A binder for the SnoaL-like domain-containing protein from Clostridium faces a site built mostly of β-strands, where hydrophobic and aromatic side chains lie beside charged and polar ones. The chemical problem is to cover the nonpolar groups without stranding the polar ones away from water. Here a 77-residue minibinder lays two helices across that surface. All structures and binding effects that follow come from computation, not experiment.

Target sequence: MKEREEVIKEYFNSWVIRDESVLEKVFEEDIMYIECYGPAYKGIGQVKKWVTEWYKHGRVIVWNINEFVHNERYSICDWYFECEYDGKLDGFNGVSWIEFSERNKIIKLREYQSKVPNYFPYDTK

Starting binder: GESERKRRIREERRQVQIRIEDVREALRFVEEQEEEAIRSGEATPPELRAYDRIKRQLRYILDDLLAEDRRLEAELQ

Predicted complex (target, then binder):
């Protein structure tokens, strides 16, 4: 499980340092990446295209992982993400649900995000 | 006009409901992994805290989506 934690950390850090060569190291060629806002990317070619286009608009300031949980096939982690995009700062919490191949490469990744700051929708005021 | 507006709201609401089910699936998965870890005797205190934190984050996400669904429902009135 520590090896899988390092794979995930390398992927997250690749955004911070803008090292696209990491993607081929950590993802299976037929990766399925489901972004929290709905877009999905099928195959490493589409993921690379997405990353390239994203960097035309922004830079990642931090992507900090808080906790991991694992089983034989999956890892889930929660994190904090902050970026500048089209000149505007943005930040949110999120969760990634990650499936690994037998070669310990990421074959499926699903993202979920939560607004920052959190709010209590059922508190009355 | 108004029929087009309601159609957009219904479509947006469908997308929110899909994401609600995705988050519920993720939450069920984490709960099942936690139960198995406890049953097998492999759960350590740090691991139990990690499960609790991740479940809490997923619940925040779910609450945001449920609030959005209610807001969209009210706009159809």
């Amino acid at each position: 499980m520590k090896e899988r934690e390092e794979v995930i950390k390398e992927y997250f850090n690749s955004w911070v340092i803008r090292d696209e060569s990491v993607l081929e190291k950590v993802f299976e060629e037929d990766i399925m990446y489901i972004e929290c806002y709905g877009p999905a990317y099928k195959g490493i070619g589409q993921v690379k295209k997405w990353v390239t286009e994203w960097y035309k608009h922004g830079r990642v300031i931090v992507w900090n992982i808080n906790e991991f949980v694992h089983n034989e096939r999956y890892s889930i982690c929660d994190w904090y993400f902050e970026c500048e995009y089209d000149g505007k700062l943005d930040g949110f919490n999120g969760v990634s649900w990650i499936e690994f191949s037998e070669r310990n490469k990421i074959i499926k990744l699903r993202e979920y995000q939560s607004k920052v700051p959190n709010y209590f929708p059922y508190d009355t005021k | 006009g108004e029929s087009e507006r309601k159609r957009r709201i219904r479509e947006e609401r469908r997308q929110v409901q899909i994401r609600i089910e995705d988050v519920r699936e993720a939450l069920r998965f984490v709960e099942e992994q936690e139960e198995e870890a406890i049953r097998s005797g492999e759960a350590t205190p740090p691991e139990l805290r990690a499960y609790d934190r991740i479940k809490r984050q997923l619940r925040y996400i779910l609450d945001d989506l449920l609030a959005e669904d209610r807001r969209l429902e009210a706009e159809l009135q």

Each candidate is made by mutating the current lead, initially the starting binder, and replaces it only if predicted to be better.

## Candidate 1: Glu68→Arg

Binder Glu68, in helix 2, has no steady contact with the target. Reversing its charge appears binding-neutral in the model. Arginine also finds no partner, which probably explains the indifference, and the lead is unchanged.

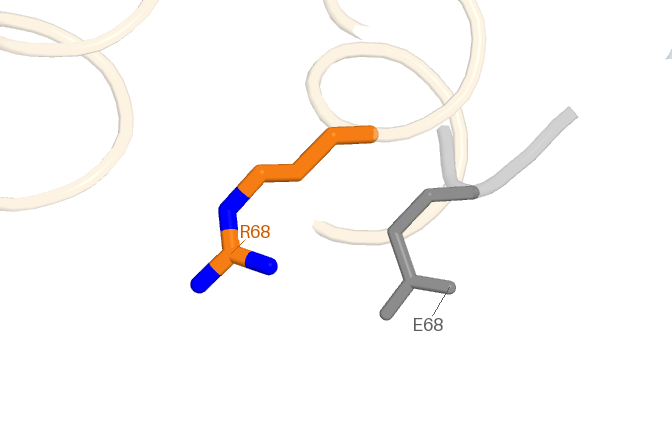
Glu68→Arg, with no target residue near enough to draw; close-ups show the old side chain in gray, the new in orange and target residues in blue. Only one of the repeated predictions is pictured each time, with dashes for its possible hydrogen bonds; a bond that most other predictions lack is treated as absent in the text.

## Candidate 2: Arg53→Ser

In helix 2, Arg53 lies against target Asn66, Glu67 and Asp78, forming a salt bridge with the last. With serine in its place, predicted binding is enhanced, and this becomes the lead. Ser53 hydrogen-bonds to target Asn66 and Asp78 and still touches Glu67, while binder Gln57 gains target Asn93 and Val95. A compact hydroxyl may satisfy this polar patch with less crowding than a long, flexible cation.

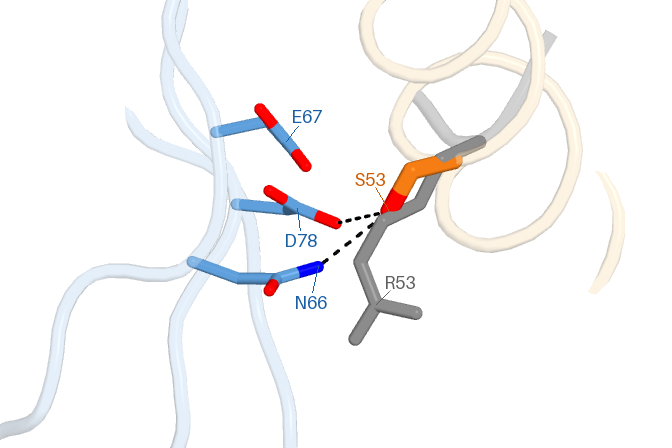
Arg53→Ser beside target Asn66, Glu67 and Asp78.

## Candidate 3: Ser53→Gly

Glycine replaces the serine that bonds to target Asn66 and Asp78. The modelled grip loosens, so serine stays. Gly53 only grazes target Asp78, and the salt bridge from binder Glu25 to target Arg110 disappears. Smallness alone seems insufficient: glycine lacks the hydroxyl and also tends to destabilize helices.

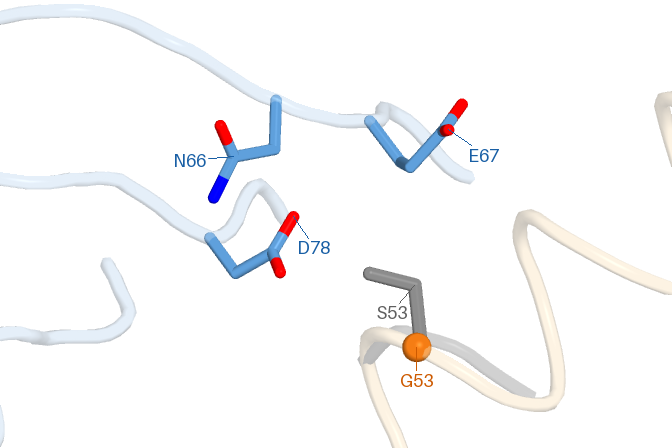
Ser53→Gly beside target Asn66, Glu67 and Asp78.

## Candidate 4: Tyr51→Leu

Tyr51 of helix 2 rests on target Val69. Leucine is predicted to be detrimental and is not kept. It still reaches the valine, but contacts shift elsewhere: among other changes, binder Phe29 leaves target Trp97 and binder Gln33 leaves target Asn71. The larger ring may help hold the helices in position.

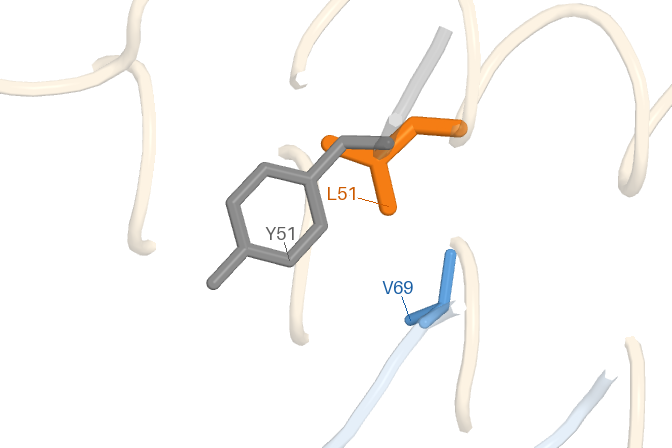
Tyr51→Leu beside target Val69.

## Candidate 5: Gln33→Met

Gln33, in helix 1, touches target Val69 and Asn71. Methionine here appears to help binding greatly in the model, giving a new lead. Met33 keeps both neighbors and adds target His70 and Ile76. Its flexible, nonpolar chain probably covers the valine and isoleucine better than an amide, which is costly to remove from water.

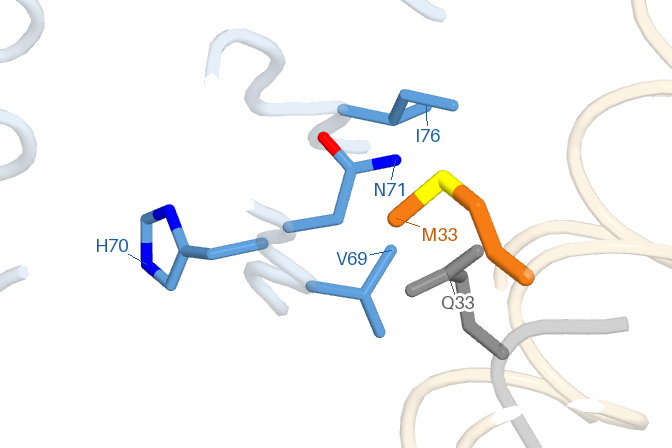
Gln33→Met among target Val69, His70, Asn71 and Ile76.

## Candidate 6: Gln77→Ser

Gln77, the binder's last residue, has no lasting target contact. With serine there, predicted binding is maintained, and the lead stands. Serine likewise stays clear of the interface.

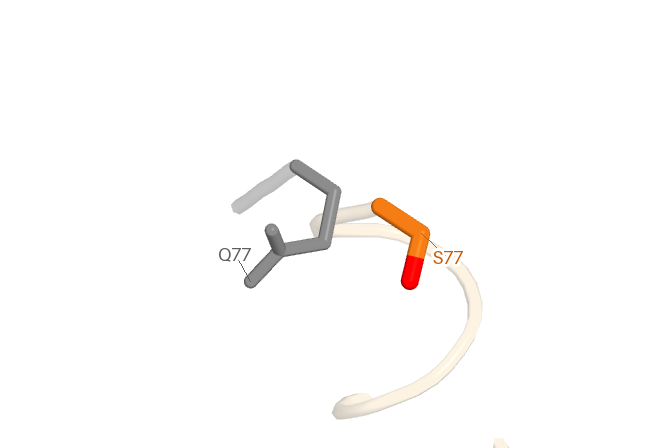
Gln77→Ser, with no target residue close enough to show.

## Candidate 7: Arg19→Glu

Arg19 of helix 1 leans on the target loop residues Cys36 and Tyr37. Glutamate leaves the computed grip about as it was and is not adopted. It retains only the tyrosine contact, suggesting that this loop has little need of a positive charge.

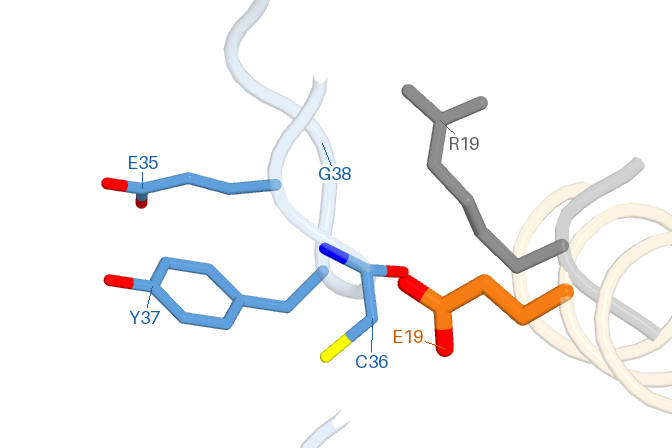
Arg19→Glu near target Glu35, Cys36, Tyr37 and Gly38.

## Candidate 8: Asp64→Gln

Asp64, in helix 2, just brushes target Ser114 and Val116. The mutation is predicted to be inconsequential, so aspartate remains. Gln64 contacts both residues and hydrogen-bonds to the serine, but such a bond may merely replace one to water.

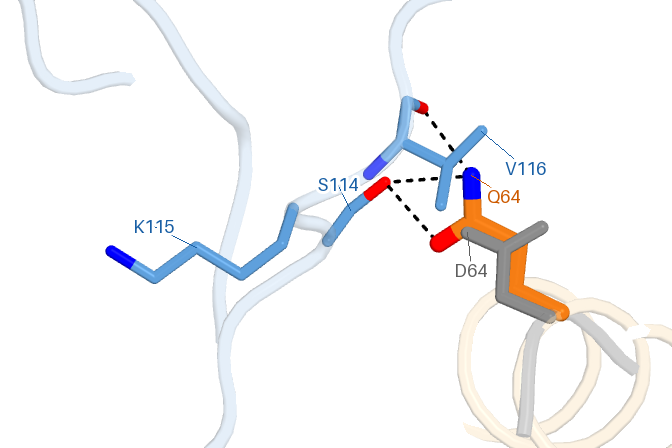
Asp64→Gln near target Ser114, Lys115 and Val116.

## Candidate 9: Glu25→Gln + Tyr60→Val + Asp64→Val

Glu25 of helix 1 lies on target Trp97. In helix 2, Tyr60 has no steady partner and Asp64 skims target Ser114 and Val116. The combination seems binding-neutral in the model, and the lead holds. Gln25 only grazes target Trp97, Val60 brushes target Ser114, and Val64 makes no lasting contact. These positions may contribute little, although opposing effects could cancel.

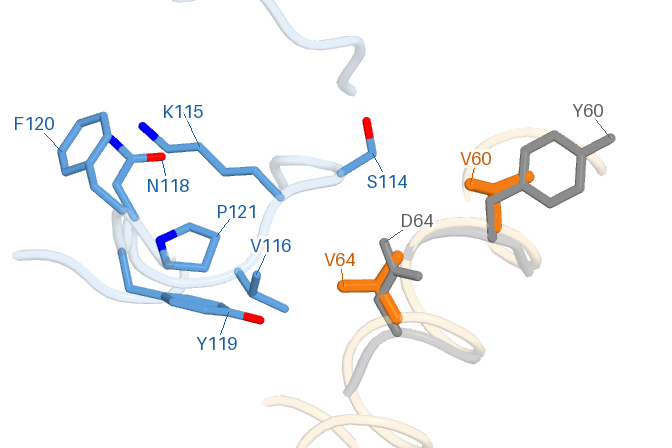
Tyr60→Val + Asp64→Val near target Ser114, Val116, Asn118 and Phe120.

## Candidate 10: Ile54→Val + Gln57→Leu + Leu65→Phe

All three lie in helix 2. Ile54 covers target Val69, Ile76, Cys77 and Asp78; Gln57 spans target Asp78, Asn93, Gly94 and Val95; Leu65 has no steady contact. With these mutations, predicted binding is reduced, and none is kept. Val54 holds only target Asp78, Leu57 loses that aspartate, and Phe65 reaches target Tyr37. Lost hydrophobic cover at position 54 is a plausible cause, but no mutation is tested alone.

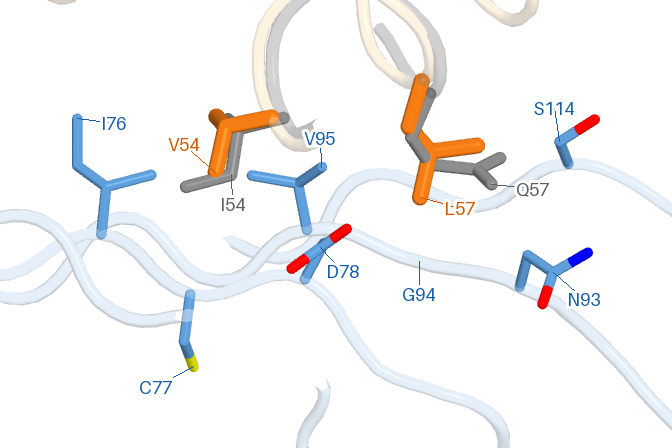
Ile54→Val + Gln57→Leu over target Ile76, Cys77, Asp78, Asn93, Gly94 and Val95.

## Candidate 11: Asp64→Phe

An aromatic ring replaces the aspartate that skirts target Ser114 and Val116. The predicted hold weakens, and the lead is retained. Phe64 merely brushes target Lys115, so its bulk apparently finds no pocket to fill.

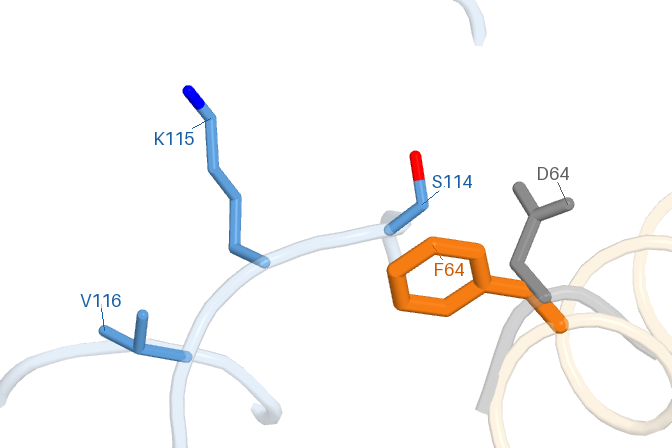
Asp64→Phe near target Ser114, Lys115 and Val116.

## Candidate 12: Val30→Ile

Val30 of helix 1 sits against target Ile76. The computed effect of isoleucine is negligible, so valine stays. Ile30 additionally reaches target Val69, but binder Met33 already covers that residue, perhaps leaving little to gain.

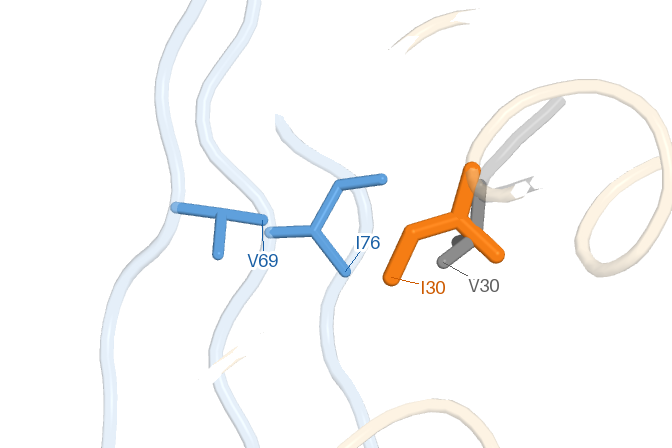
Val30→Ile beside target Val69 and Ile76.

## Candidate 13: Met33→Glu + Tyr60→Trp + Asp64→Ser

Met33 contacts target Val69, His70, Asn71 and Ile76, whereas Tyr60 and Asp64 have at most glancing contacts. The set appears to hurt binding severely in the model and is discarded. Glu33 keeps only target Asn71, while Trp60 and Ser64 graze target Asn118 and Lys115, respectively. A charge beside the hydrophobic patch is the likeliest cause, consistent with candidate 5, though the other mutations may contribute.

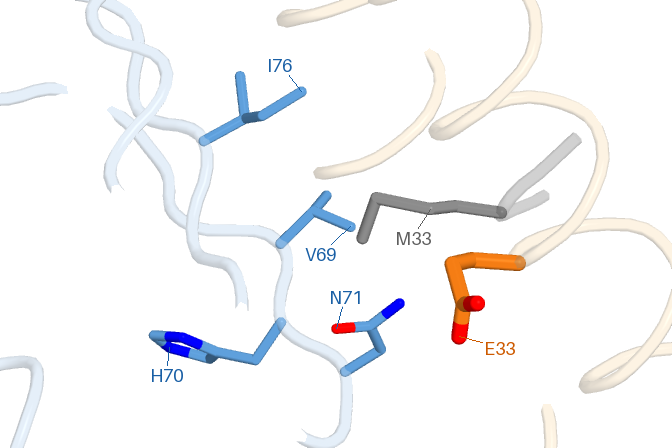
Met33→Glu among target Val69, His70, Asn71 and Ile76.

## Candidate 14: Asp22→Val

Asp22, in helix 1, makes only faint contact with target Tyr112. With valine, predicted binding falls sharply, so the lead stands. Val22 does settle on the tyrosine, but binder Glu25 loses target Trp97, and binder Phe29 and Val30 lose target Ile76. The branched, nonpolar side chain may shift the helix, buying a local contact at the expense of others.

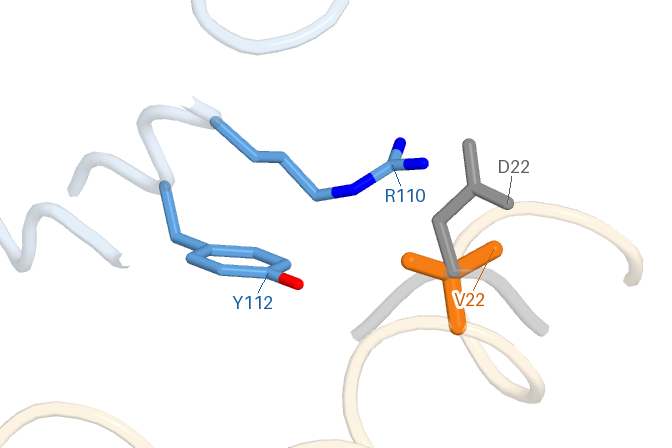
Asp22→Val near target Arg110 and Tyr112.

## Candidate 15: Asp63→Ala

Asp63 of helix 2 has no stable target partner. Alanine preserves the modelled grip and is not carried forward. It makes no steady contact either, so the position probably matters little to recognition.

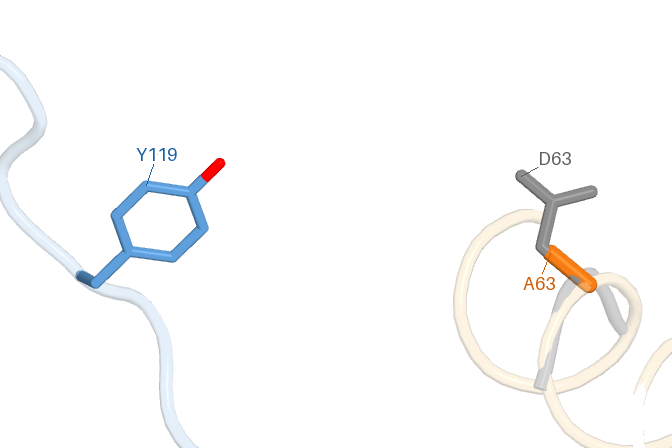
Asp63→Ala near target Tyr119.

## Candidate 16: Arg19→Glu + Asp22→Ser + Val23→Thr

Along helix 1, Arg19 touches target Cys36 and Tyr37, Asp22 grazes target Tyr112, and Val23 rests on that same ring. The combination is predicted to be beneficial and becomes the lead. Glu19 contacts target Cys36 and hydrogen-bonds to the backbone of Tyr37. Ser22 hydrogen-bonds to target Tyr112, partly through backbone atoms, and Thr23 preserves the packing there. Arg19→Glu alone was neutral, so the gain probably involves the other mutations, separately or in cooperation with it.

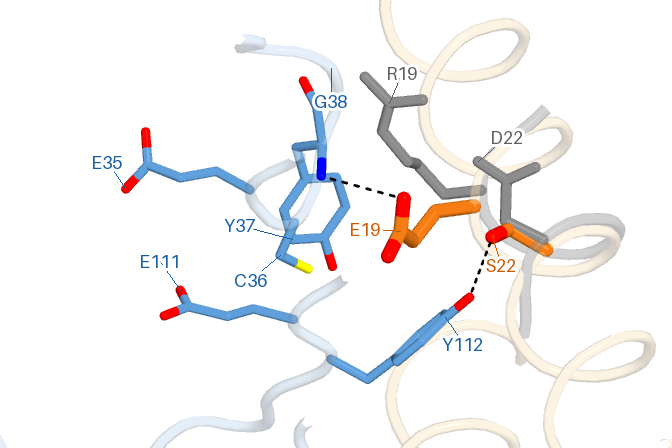
Arg19→Glu + Asp22→Ser near target Cys36, Tyr37 and Tyr112.

## Candidate 17: Glu68→Arg

This charge reversal is now made in the current lead, where Glu68 still lacks a steady partner. It appears binding-neutral in the model, and glutamate stays. Arg68 only brushes target Tyr37, probably too lightly to matter.

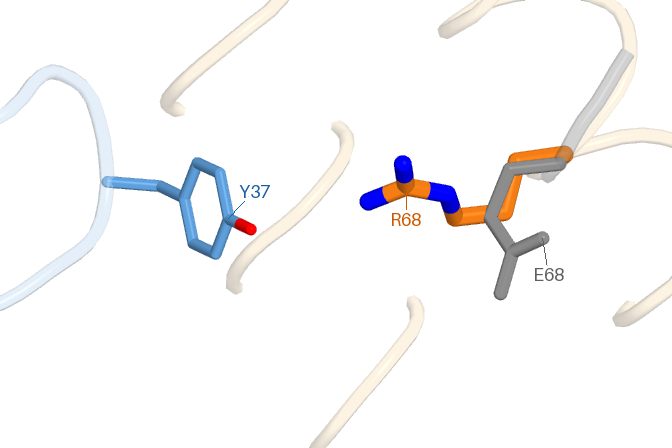
Glu68→Arg near target Tyr37.

## Candidate 18: Ala26→Leu

Ala26 of helix 1 lies against target Trp97 and Tyr112. With leucine, predicted binding is maintained, leaving the lead unchanged. Leu26 adds target Ile76, but target Tyr112 loses its backbone hydrogen bond from binder Ser22 and its contact with binder Leu58. Gains and losses may balance.

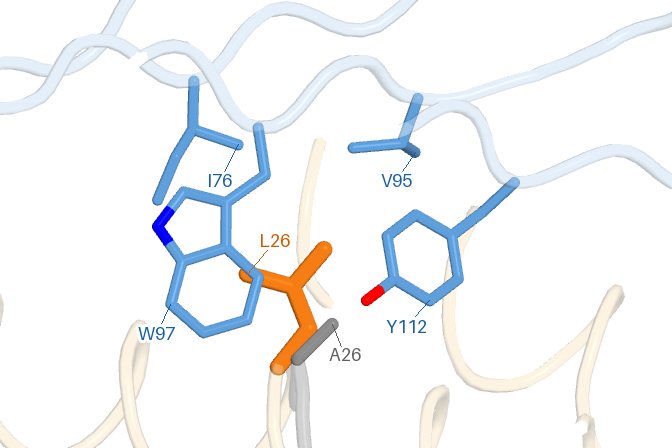
Ala26→Leu among target Ile76, Val95, Trp97 and Tyr112.

## What the target asks of a binder

The best design is candidate 16, which carries Arg19→Glu + Asp22→Ser + Val23→Thr + Gln33→Met + Arg53→Ser. It is predicted, with a confidently modelled interface, to bind far better than the starting binder.

Final binder: GESERKRRIREERRQVQIEIESTREALRFVEEMEEEAIRSGEATPPELRAYDSIKRQLRYILDDLLAEDRRLEAELQ

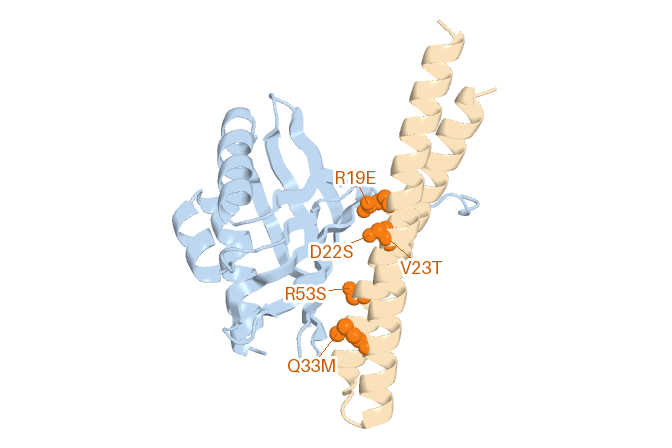
The final complex, with the target in pale blue, the binder in pale orange and side chains that differ from the start as orange spheres.

The predictions favor nonpolar cover over target Val69, Ile76, Val95 and Trp97. The binder supplies it through Phe29, Val30, Met33, Tyr51, Ile54, Leu58 and nearby Ile61. Methionine at 33 gives the largest single predicted gain, and tyrosine at 51 is preferred to leucine. Extra bulk at 26 or 30 brings no clear benefit.

Around this core, the predictions favor small hydrogen-bonding side chains: binder Ser53 against target Asn66 and Asp78, and binder Ser22, in company with Glu19 and Thr23, against target Tyr112. Binder positions 63, 68 and 77 tolerate the mutations tried.

They disfavor valine at binder position 22, glycine at 53 and phenylalanine at 64. Less certainly, since the evidence comes from combined mutations, they argue against a negative charge at 33 or a shorter side chain at 54.